Designing a minibinder for a bacterial PTS EIIB type-4 domain

How does a small helical protein cover exposed hydrophobic side chains while also accommodating the charges and backbone polar groups beside them? This is the problem posed by our site on a bacterial PTS EIIB type-4 domain-containing protein, where a largely nonpolar helix face lies next to loops bearing arginine, histidine and lysine.

Target sequence: MINGIKLVRIDFRLIHGQVVTKWSNTISAEKIVVVNDQLSKDEFMADIYVMAAPPGIAVEVLSKADFVKKAEAGSYSTGNVLVLFKNIEDAKTVAEMGIKFRQVQVGGLGSGGGKQSVVKGISIDVNDAQNLSVIQATGAEVTFQVTPEEPKLSLDKAIKKVGV

Starting binder, 79 residues: GLEDYIDILFAGANQYGVADNPELLEAIEELYAAAEKGDAKTVFKIFNDLLDNMEKEHPKFVKFAKKFAKKYPEYRRAQ

Backbone model:
């Protein structure tokens, strides 16, 4: 039960000040959960991510497996939680493990050759589109949006825009 | 990894109220590009140049960033 998860965002920059603050404010976030296996094992960098949070917001850094376990135990059934993934593959893996996100927002994917722009600041390739389609097939609304002030674009429209 | 230095800058920027500094934001874009290429020398040059430029107006931020970066042997050797 994940009713407390108000925003799921994929952003290769994870927590950086201005964008995290803006999105945290839009949901009145109480907690940010960073889901990343490598970071969850790196105590030094996990502390950096805790310090990067806006004041008054708790931060957890969890592996994918621990996030799923906590979600299944009802840890996110209430509250205002922002969940952050660094990449599409991790979000897809969590969805495949049975977590039914209501929505997944793509905010940043990093640069790469062969990617086509879907909105200013976000580009995808065929592999990205395929992975996001898997997430959408689990029932999630998949959208692209960098900041709250900019328009969002649905996955279906993004695929039409860049072709198959 | 090389992205760790970017994460250190974000943590410091939030702690010391410089998250919207335009020089920091520009440096972060360049750091992501260099880190993606695995170009450690360019990462350290951009990181150090940024800190040198911000030291006068934001000394606590710079002290924070240097403290955490110095925990990396690769960074220390490049100094």
């Amino acid at each position: 039960m994940i009713n407390g998860i108000k925003l799921v965002r994929i952003d290769f920059r994870l927590i950086h000040g201005q964008v995290v603050t803006k999105w945290s404010n839009t949901i009145s976030a109480e907690k940010i959960v960073v889901v990343n296996d490598q970071l969850s094992k790196d105590e030094f960098m996990a502390d950096i991510y805790v310090m990067a949070a806006p004041p008054g917001i708790a931060v957890e850094v969890l592996s994918k497996a621990d996030f799923v376990k906590k979600a299944e135990a009802g840890s996110y059934s209430t509250g205002n939680v922002l969940v952050l993934f660094k990449n599409i593959e991790d979000a897809k893996t969590v969805a495949e493990m049975g977590i039914k996100f209501r929505q997944v927002q793509v905010g940043g994917l990093g640069s790469g050759g062969g990617k086509q722009s879907v909105v200013k600041g976000i580009s995808i390739d065929v592999n990205d589109a395929q992975n996001l389609s898997v997430i959408q097939a689990t029932g999630a609304e998949v959208t692209f949006q960098v900041t709250p002030e900019e328009p969002k674009l649905s996955l279906d429209k993004a695929i039409k825009k860049v072709g198959v | 990894g090389l992205e760790d230095y970017i994460d250190i800058l974000f943590a410091g920027a939030n702690q010391y109220g410089v998250a919207d500094n335009p020089e920091l934001l520009e440096a972060i874009e360049e750091l992501y590009a260099a880190a993606e290429k695995g170009d450690a020398k360019t990462v350290f040059k951009i990181f150090n140049d940024l800190l040198d430029n911000m030291e006068k107006e934001h000394p606590k931020f710079v002290k924070f960033a240097k403290k955490f970066a110095k925990k990396y042997p690769e960074y220390r050797r490049a100094q």

All structures and changes in binding described here come from computation, and none from measurement. Mutations are always in the binder, and each variant is built from and compared with the template, meaning the best design so far.

Once N14->Q is introduced, the predicted interaction with the target strengthens. In binder helix 1, N14 rests against target A52 and hydrogen-bonds to its backbone. The longer glutamine keeps only the packing, but two hydrogen bonds appear elsewhere, from binder Q15 to the backbone of target M51 and from binder E36 to that of target S111. The benefit may therefore come from how the whole binder settles. This variant becomes the template.

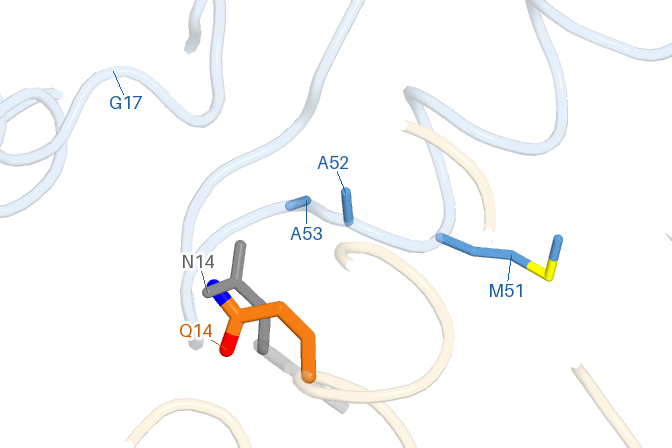
N14->Q near target G17, M51, A52 and A53, with the old side chain in gray, the new one in orange and target residues in blue. The close-ups each come from a single predicted structure, whose polar contacts are dashed; a bond that most other predictions lack is treated as absent in the text.

The predicted effect of Q15->N on binding is a large reduction. Binder Q15, in helix 1, both lies against target M51 and bonds to its backbone. Asparagine offers the same amide on a shorter arm, so it may fall short, although the variant cannot be placed reliably enough to tell. The template keeps Q15.

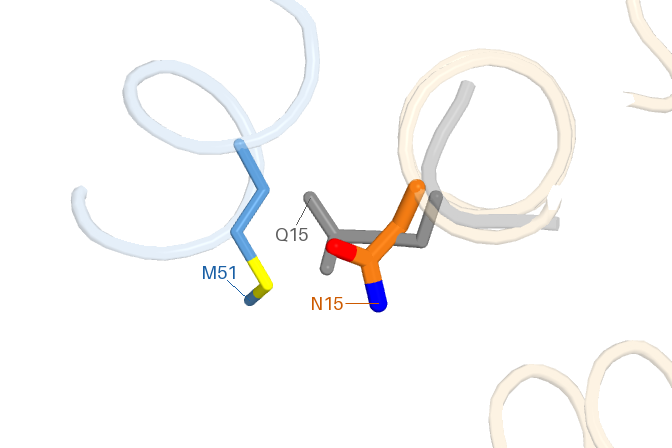
Q15->N beside target M51.

Comparing E3->W/Q14->V/E29->D with the template, predicted binding strongly favors the template. Tryptophan in helix 1 exchanges a salt bridge to target K86 for packing against target F12 and R13. Valine only grazes target residues 51 to 53, and the shorter aspartate in helix 2 loses the salt bridge to target R13. The hydrogen bond from binder Q15 also goes. With so many losses together, no single mutation can be blamed.

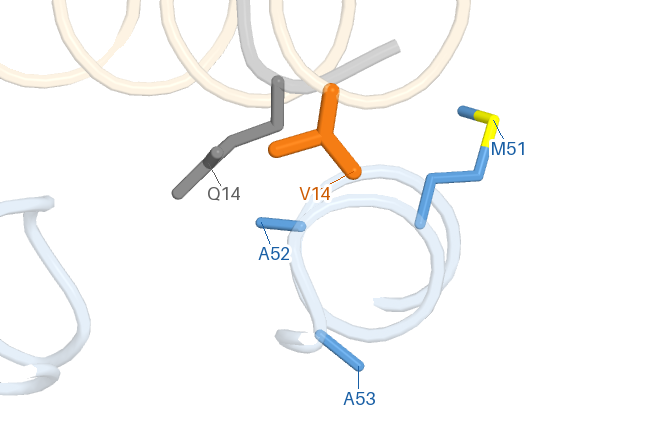
Q14->V with target M51, A52 and A53.

With Q14->H/Q15->R in place, the modelled interaction weakens sharply. The two glutamines that meet target A52 and M51 give way to a ring and a long cation. These may fit poorly against the target helix, but there is no dependable structure of the complex to explain the result. The template stands.

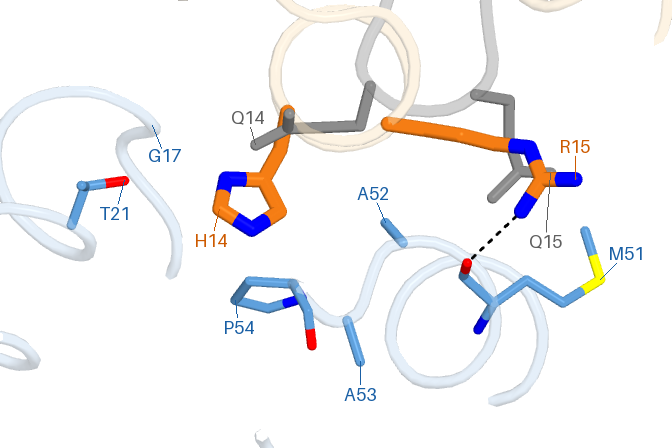
Q14->H/Q15->R among target G17, T21 and residues 51 to 54.

The effect of D7->P/F68->K on computed binding is an improvement. Proline, early in helix 1, gives up aspartate's hydrogen bond to target Y49 but still sits against target M45 and Y49. Lysine, in helix 4, retains the phenylalanine's contacts with target F44 and I48 while losing target M51. Removing a carboxylate from a nonpolar surface could lower the cost of shedding water, though neither mutation is tested alone. Both enter the template.

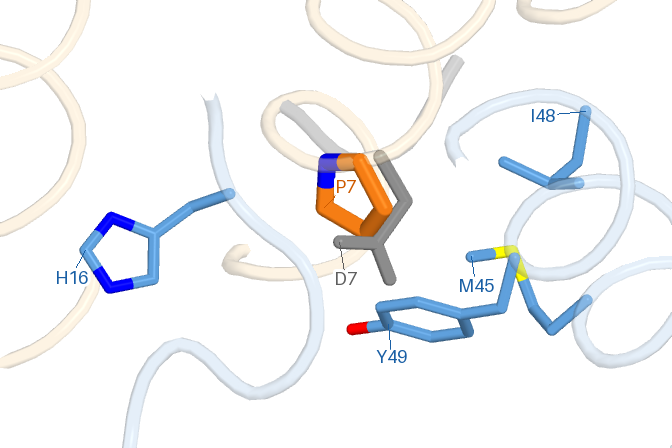
D7->P near target H16, M45, I48 and Y49.

K68->Q against the template is roughly a tie in predicted binding. Glutamine covers target F44 and I48 as lysine does, suggesting that a positive charge is not essential here. Binder Q15 loses its hold on target M51 with no clear penalty, a warning against judging a design by one contact. The template retains K68.

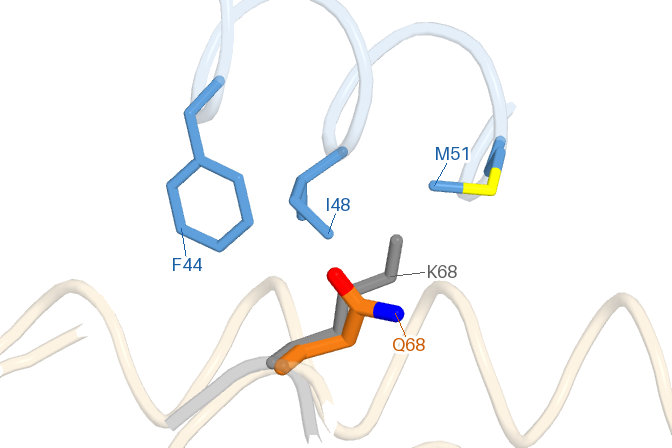
K68->Q alongside target F44, I48 and M51.

Once E29->Q is made, the interaction is predicted to weaken greatly. The neutral amide cannot replace the salt bridge from helix 2 to target R13 and finds no lasting partner. Farther away, binder A11 loses contact with target I48, and binder Q15 loses its backbone hydrogen bond. The mutation is not kept.

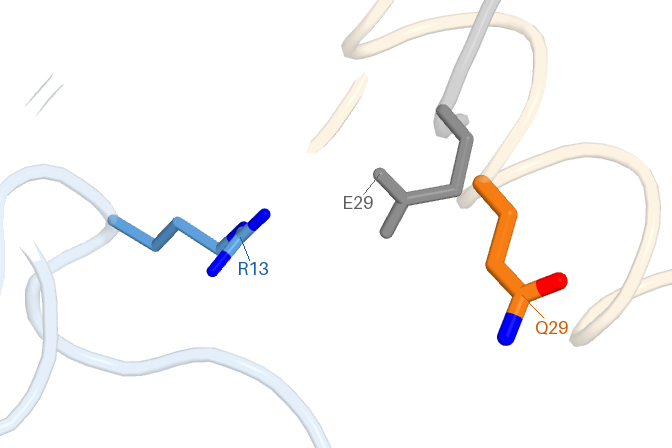
E29->Q and target R13.

The effect of E29->G on modelled binding is about neutral. Glycine also removes the salt bridge to target R13, yet the other contacts survive. Loss of that bridge alone therefore cannot explain the glutamine result, which may owe more to the accompanying disturbance along helix 1. The template still carries E29.

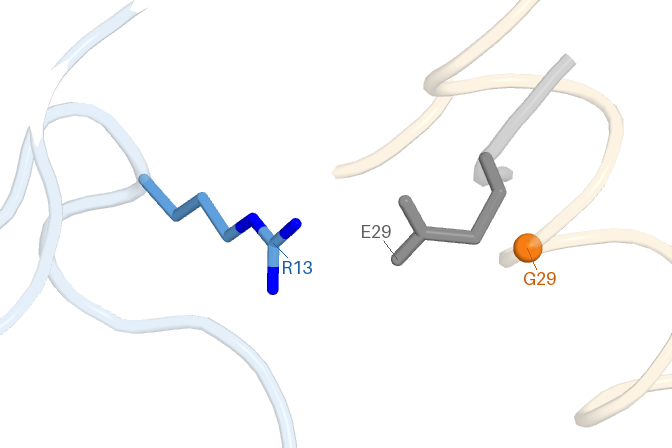
E29->G and target R13.

Between Q14->W/K68->V and the template, the template has a large predicted advantage. Tryptophan spreads from target A52 and A53 onto P54 and P55 and bonds to the A52 backbone, while valine preserves packing against target F44 and I48. Binder D4, F10 and Y32 gain contacts too. However, binder P7 leaves target M45, and binder I8 and A11 leave target I48. A plausible reading is that the new contacts come at the price of unseating helix 1.

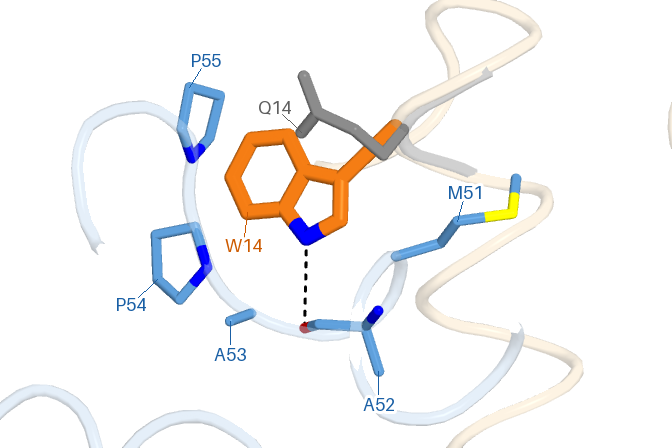
Q14->W near target residues 51 to 55, with the old binder superimposed on the new pose.

When K71->L is introduced, the computed interaction weakens. Either side chain at this helix 4 position touches target F44, so the local contacts do not explain the decline. The hydrogen bond from binder Q15 disappears, but that is tolerated with K68->Q. Greater hydrophobicity beside an aromatic ring is not automatically useful, and K71 stays.

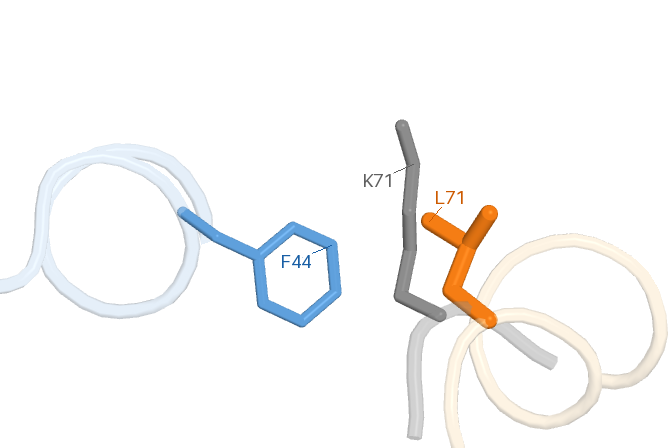
K71->L next to target F44.

The expected effect of Q14->E/K71->L on binding is a steep reduction. Leucine again meets target F44. Glutamate gives up glutamine's packing against target A52 and A53 and merely brushes that region. Binder A11 separates from target I48 and A52, and binder Q15 loses its hydrogen bond. Since K71->L alone costs less, a charge beside this nonpolar patch probably adds to the damage. Neither mutation is retained.

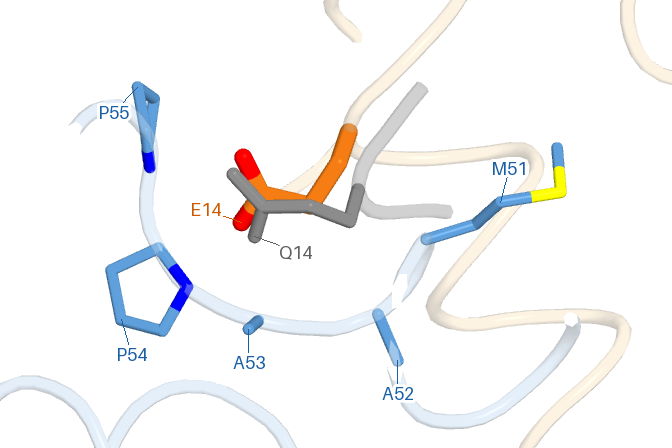
Q14->E facing target M51, A52, A53, P54 and P55.

Setting A11->V/D20->Y against the template, the prediction favors the template by a wide margin. Binder A11, in helix 1, nestles among target I48, M51 and A52, where a branched valine may not fit. Binder D20, in a loop, hydrogen-bonds to target Q18, which tyrosine might fail to do. The variant has no trustworthy bound arrangement, so either explanation remains possible.

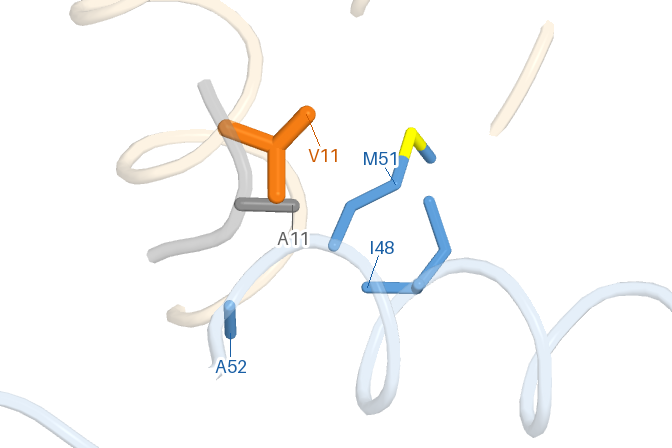
A11->V amid target I48, M51 and A52.

After D4->L/A11->W, the predicted interaction becomes much weaker. In the template's helix 1, D4 touches target M45 and A11 offers just a methyl group to the target helix. Again the variant's placement is too uncertain to read contacts. Both variants that enlarge position 11 fare badly, consistent with a tight space, though each carries a second mutation. The template is unchanged.

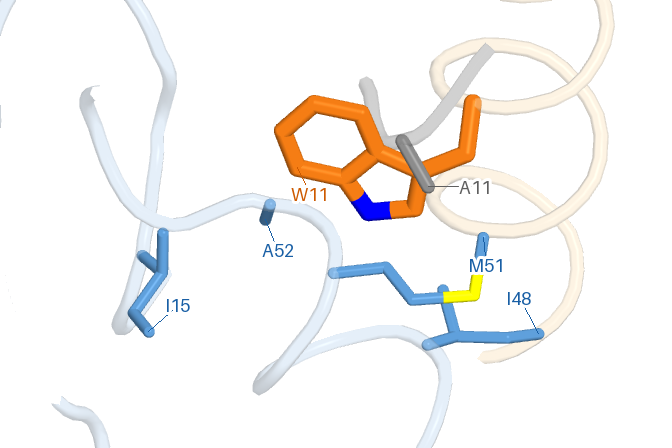
A11->W with target I15, I48, M51 and A52.

The effect of F10->E/A13->G/Q14->M on predicted binding is a large improvement. All three lie in helix 1. F10 lies against target H16 and G17, whereas glutamate keeps the H16 contact and hydrogen-bonds to the G17 backbone, a natural role for a carboxylate facing an amide NH. Methionine extends the packing at position 14 from target A52 and A53 to P54, perhaps because a flexible nonpolar chain can follow this surface without displacing the helix. Position 13 has no persistent target contact before or after. The credit cannot be divided, and all three pass into the template.

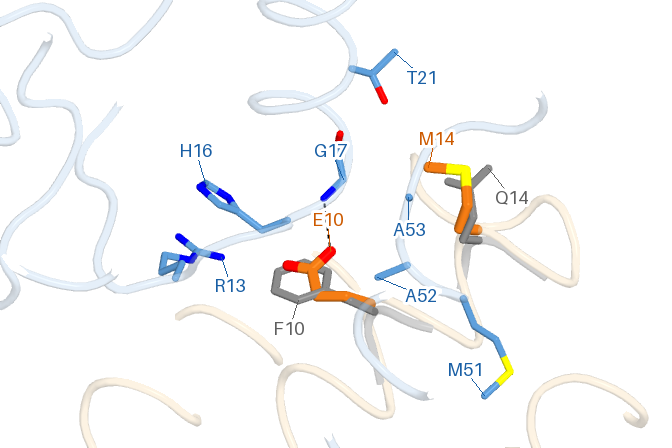
Q14->M and F10->E with target R13, H16, G17, T21 and residues 51 to 53.

For Q15->L/Y32->E versus the template, computed binding is heavily on the template's side. Leucine still touches target M51, but its side chain cannot hydrogen-bond. Glutamate in helix 2 keeps tyrosine's contacts with target F12 and R13 and forms a salt bridge to R13, yet binder E29 loses its own, so one bridge simply replaces another. Helix 1 contacts also shift: binder P7 moves from target M45 to I48, binder A11 loses target I48, and binder M14 reaches target P55. Neither mutation is carried forward.

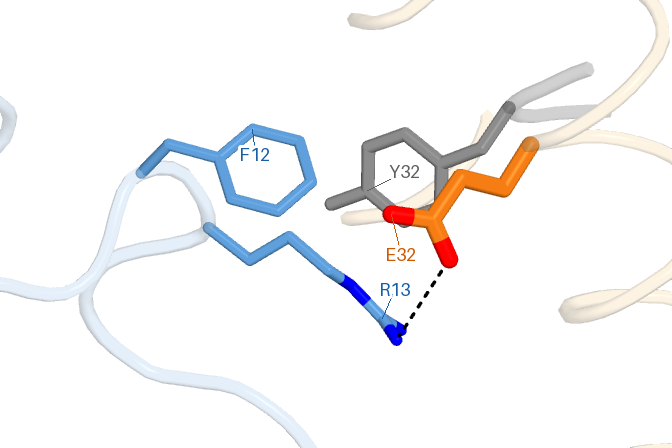
Y32->E beside target F12 and R13.

The best design overall thus carries D7->P/F10->E/A13->G/N14->M/F68->K, and it is predicted to bind far better than the start.

Final sequence: GLEDYIPILEAGGMQYGVADNPELLEAIEELYAAAEKGDAKTVFKIFNDLLDNMEKEHPKFVKFAKKKAKKYPEYRRAQ

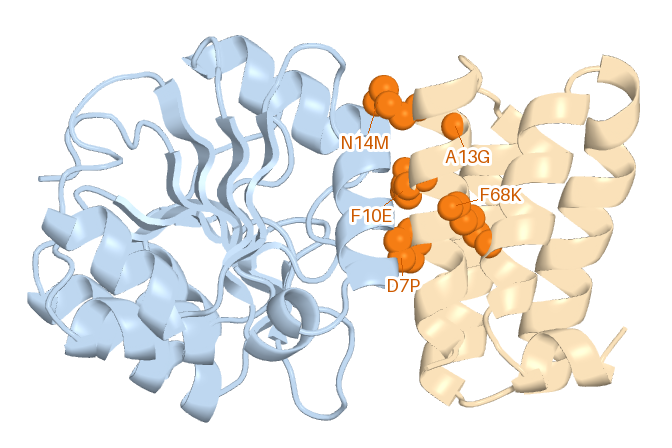
The final complex, with the target in pale blue, the binder in pale orange and side chains that differ from the start as orange spheres.

The predictions favor a binder whose helix 1 sits closely on the target's nonpolar face of M45, I48, Y49, M51 and A52. On the binder, that means proline at 7, isoleucine at 8, a small alanine at 11 and a flexible hydrophobic methionine at 14. Around this core they favor polar side chains long enough to reach the target backbone, with binder E10, Q15 and E36 meeting target G17, M51 and S111, respectively. Helix 4 covers target F44 and I48, with lysine or glutamine serving at binder position 68 and lysine preferred to leucine at 71. Binder E3, D20 and E29 pair with target K86, Q18 and R13, although glycine is tolerated at 29.

The predictions argue against asparagine at binder position 15 and glutamine at 29 and, less certainly because the mutations come in combinations, against bulk at 11 and charged, aromatic or beta-branched residues at 14. Above all, they disfavor gaining a local contact at the expense of the fit along helix 1.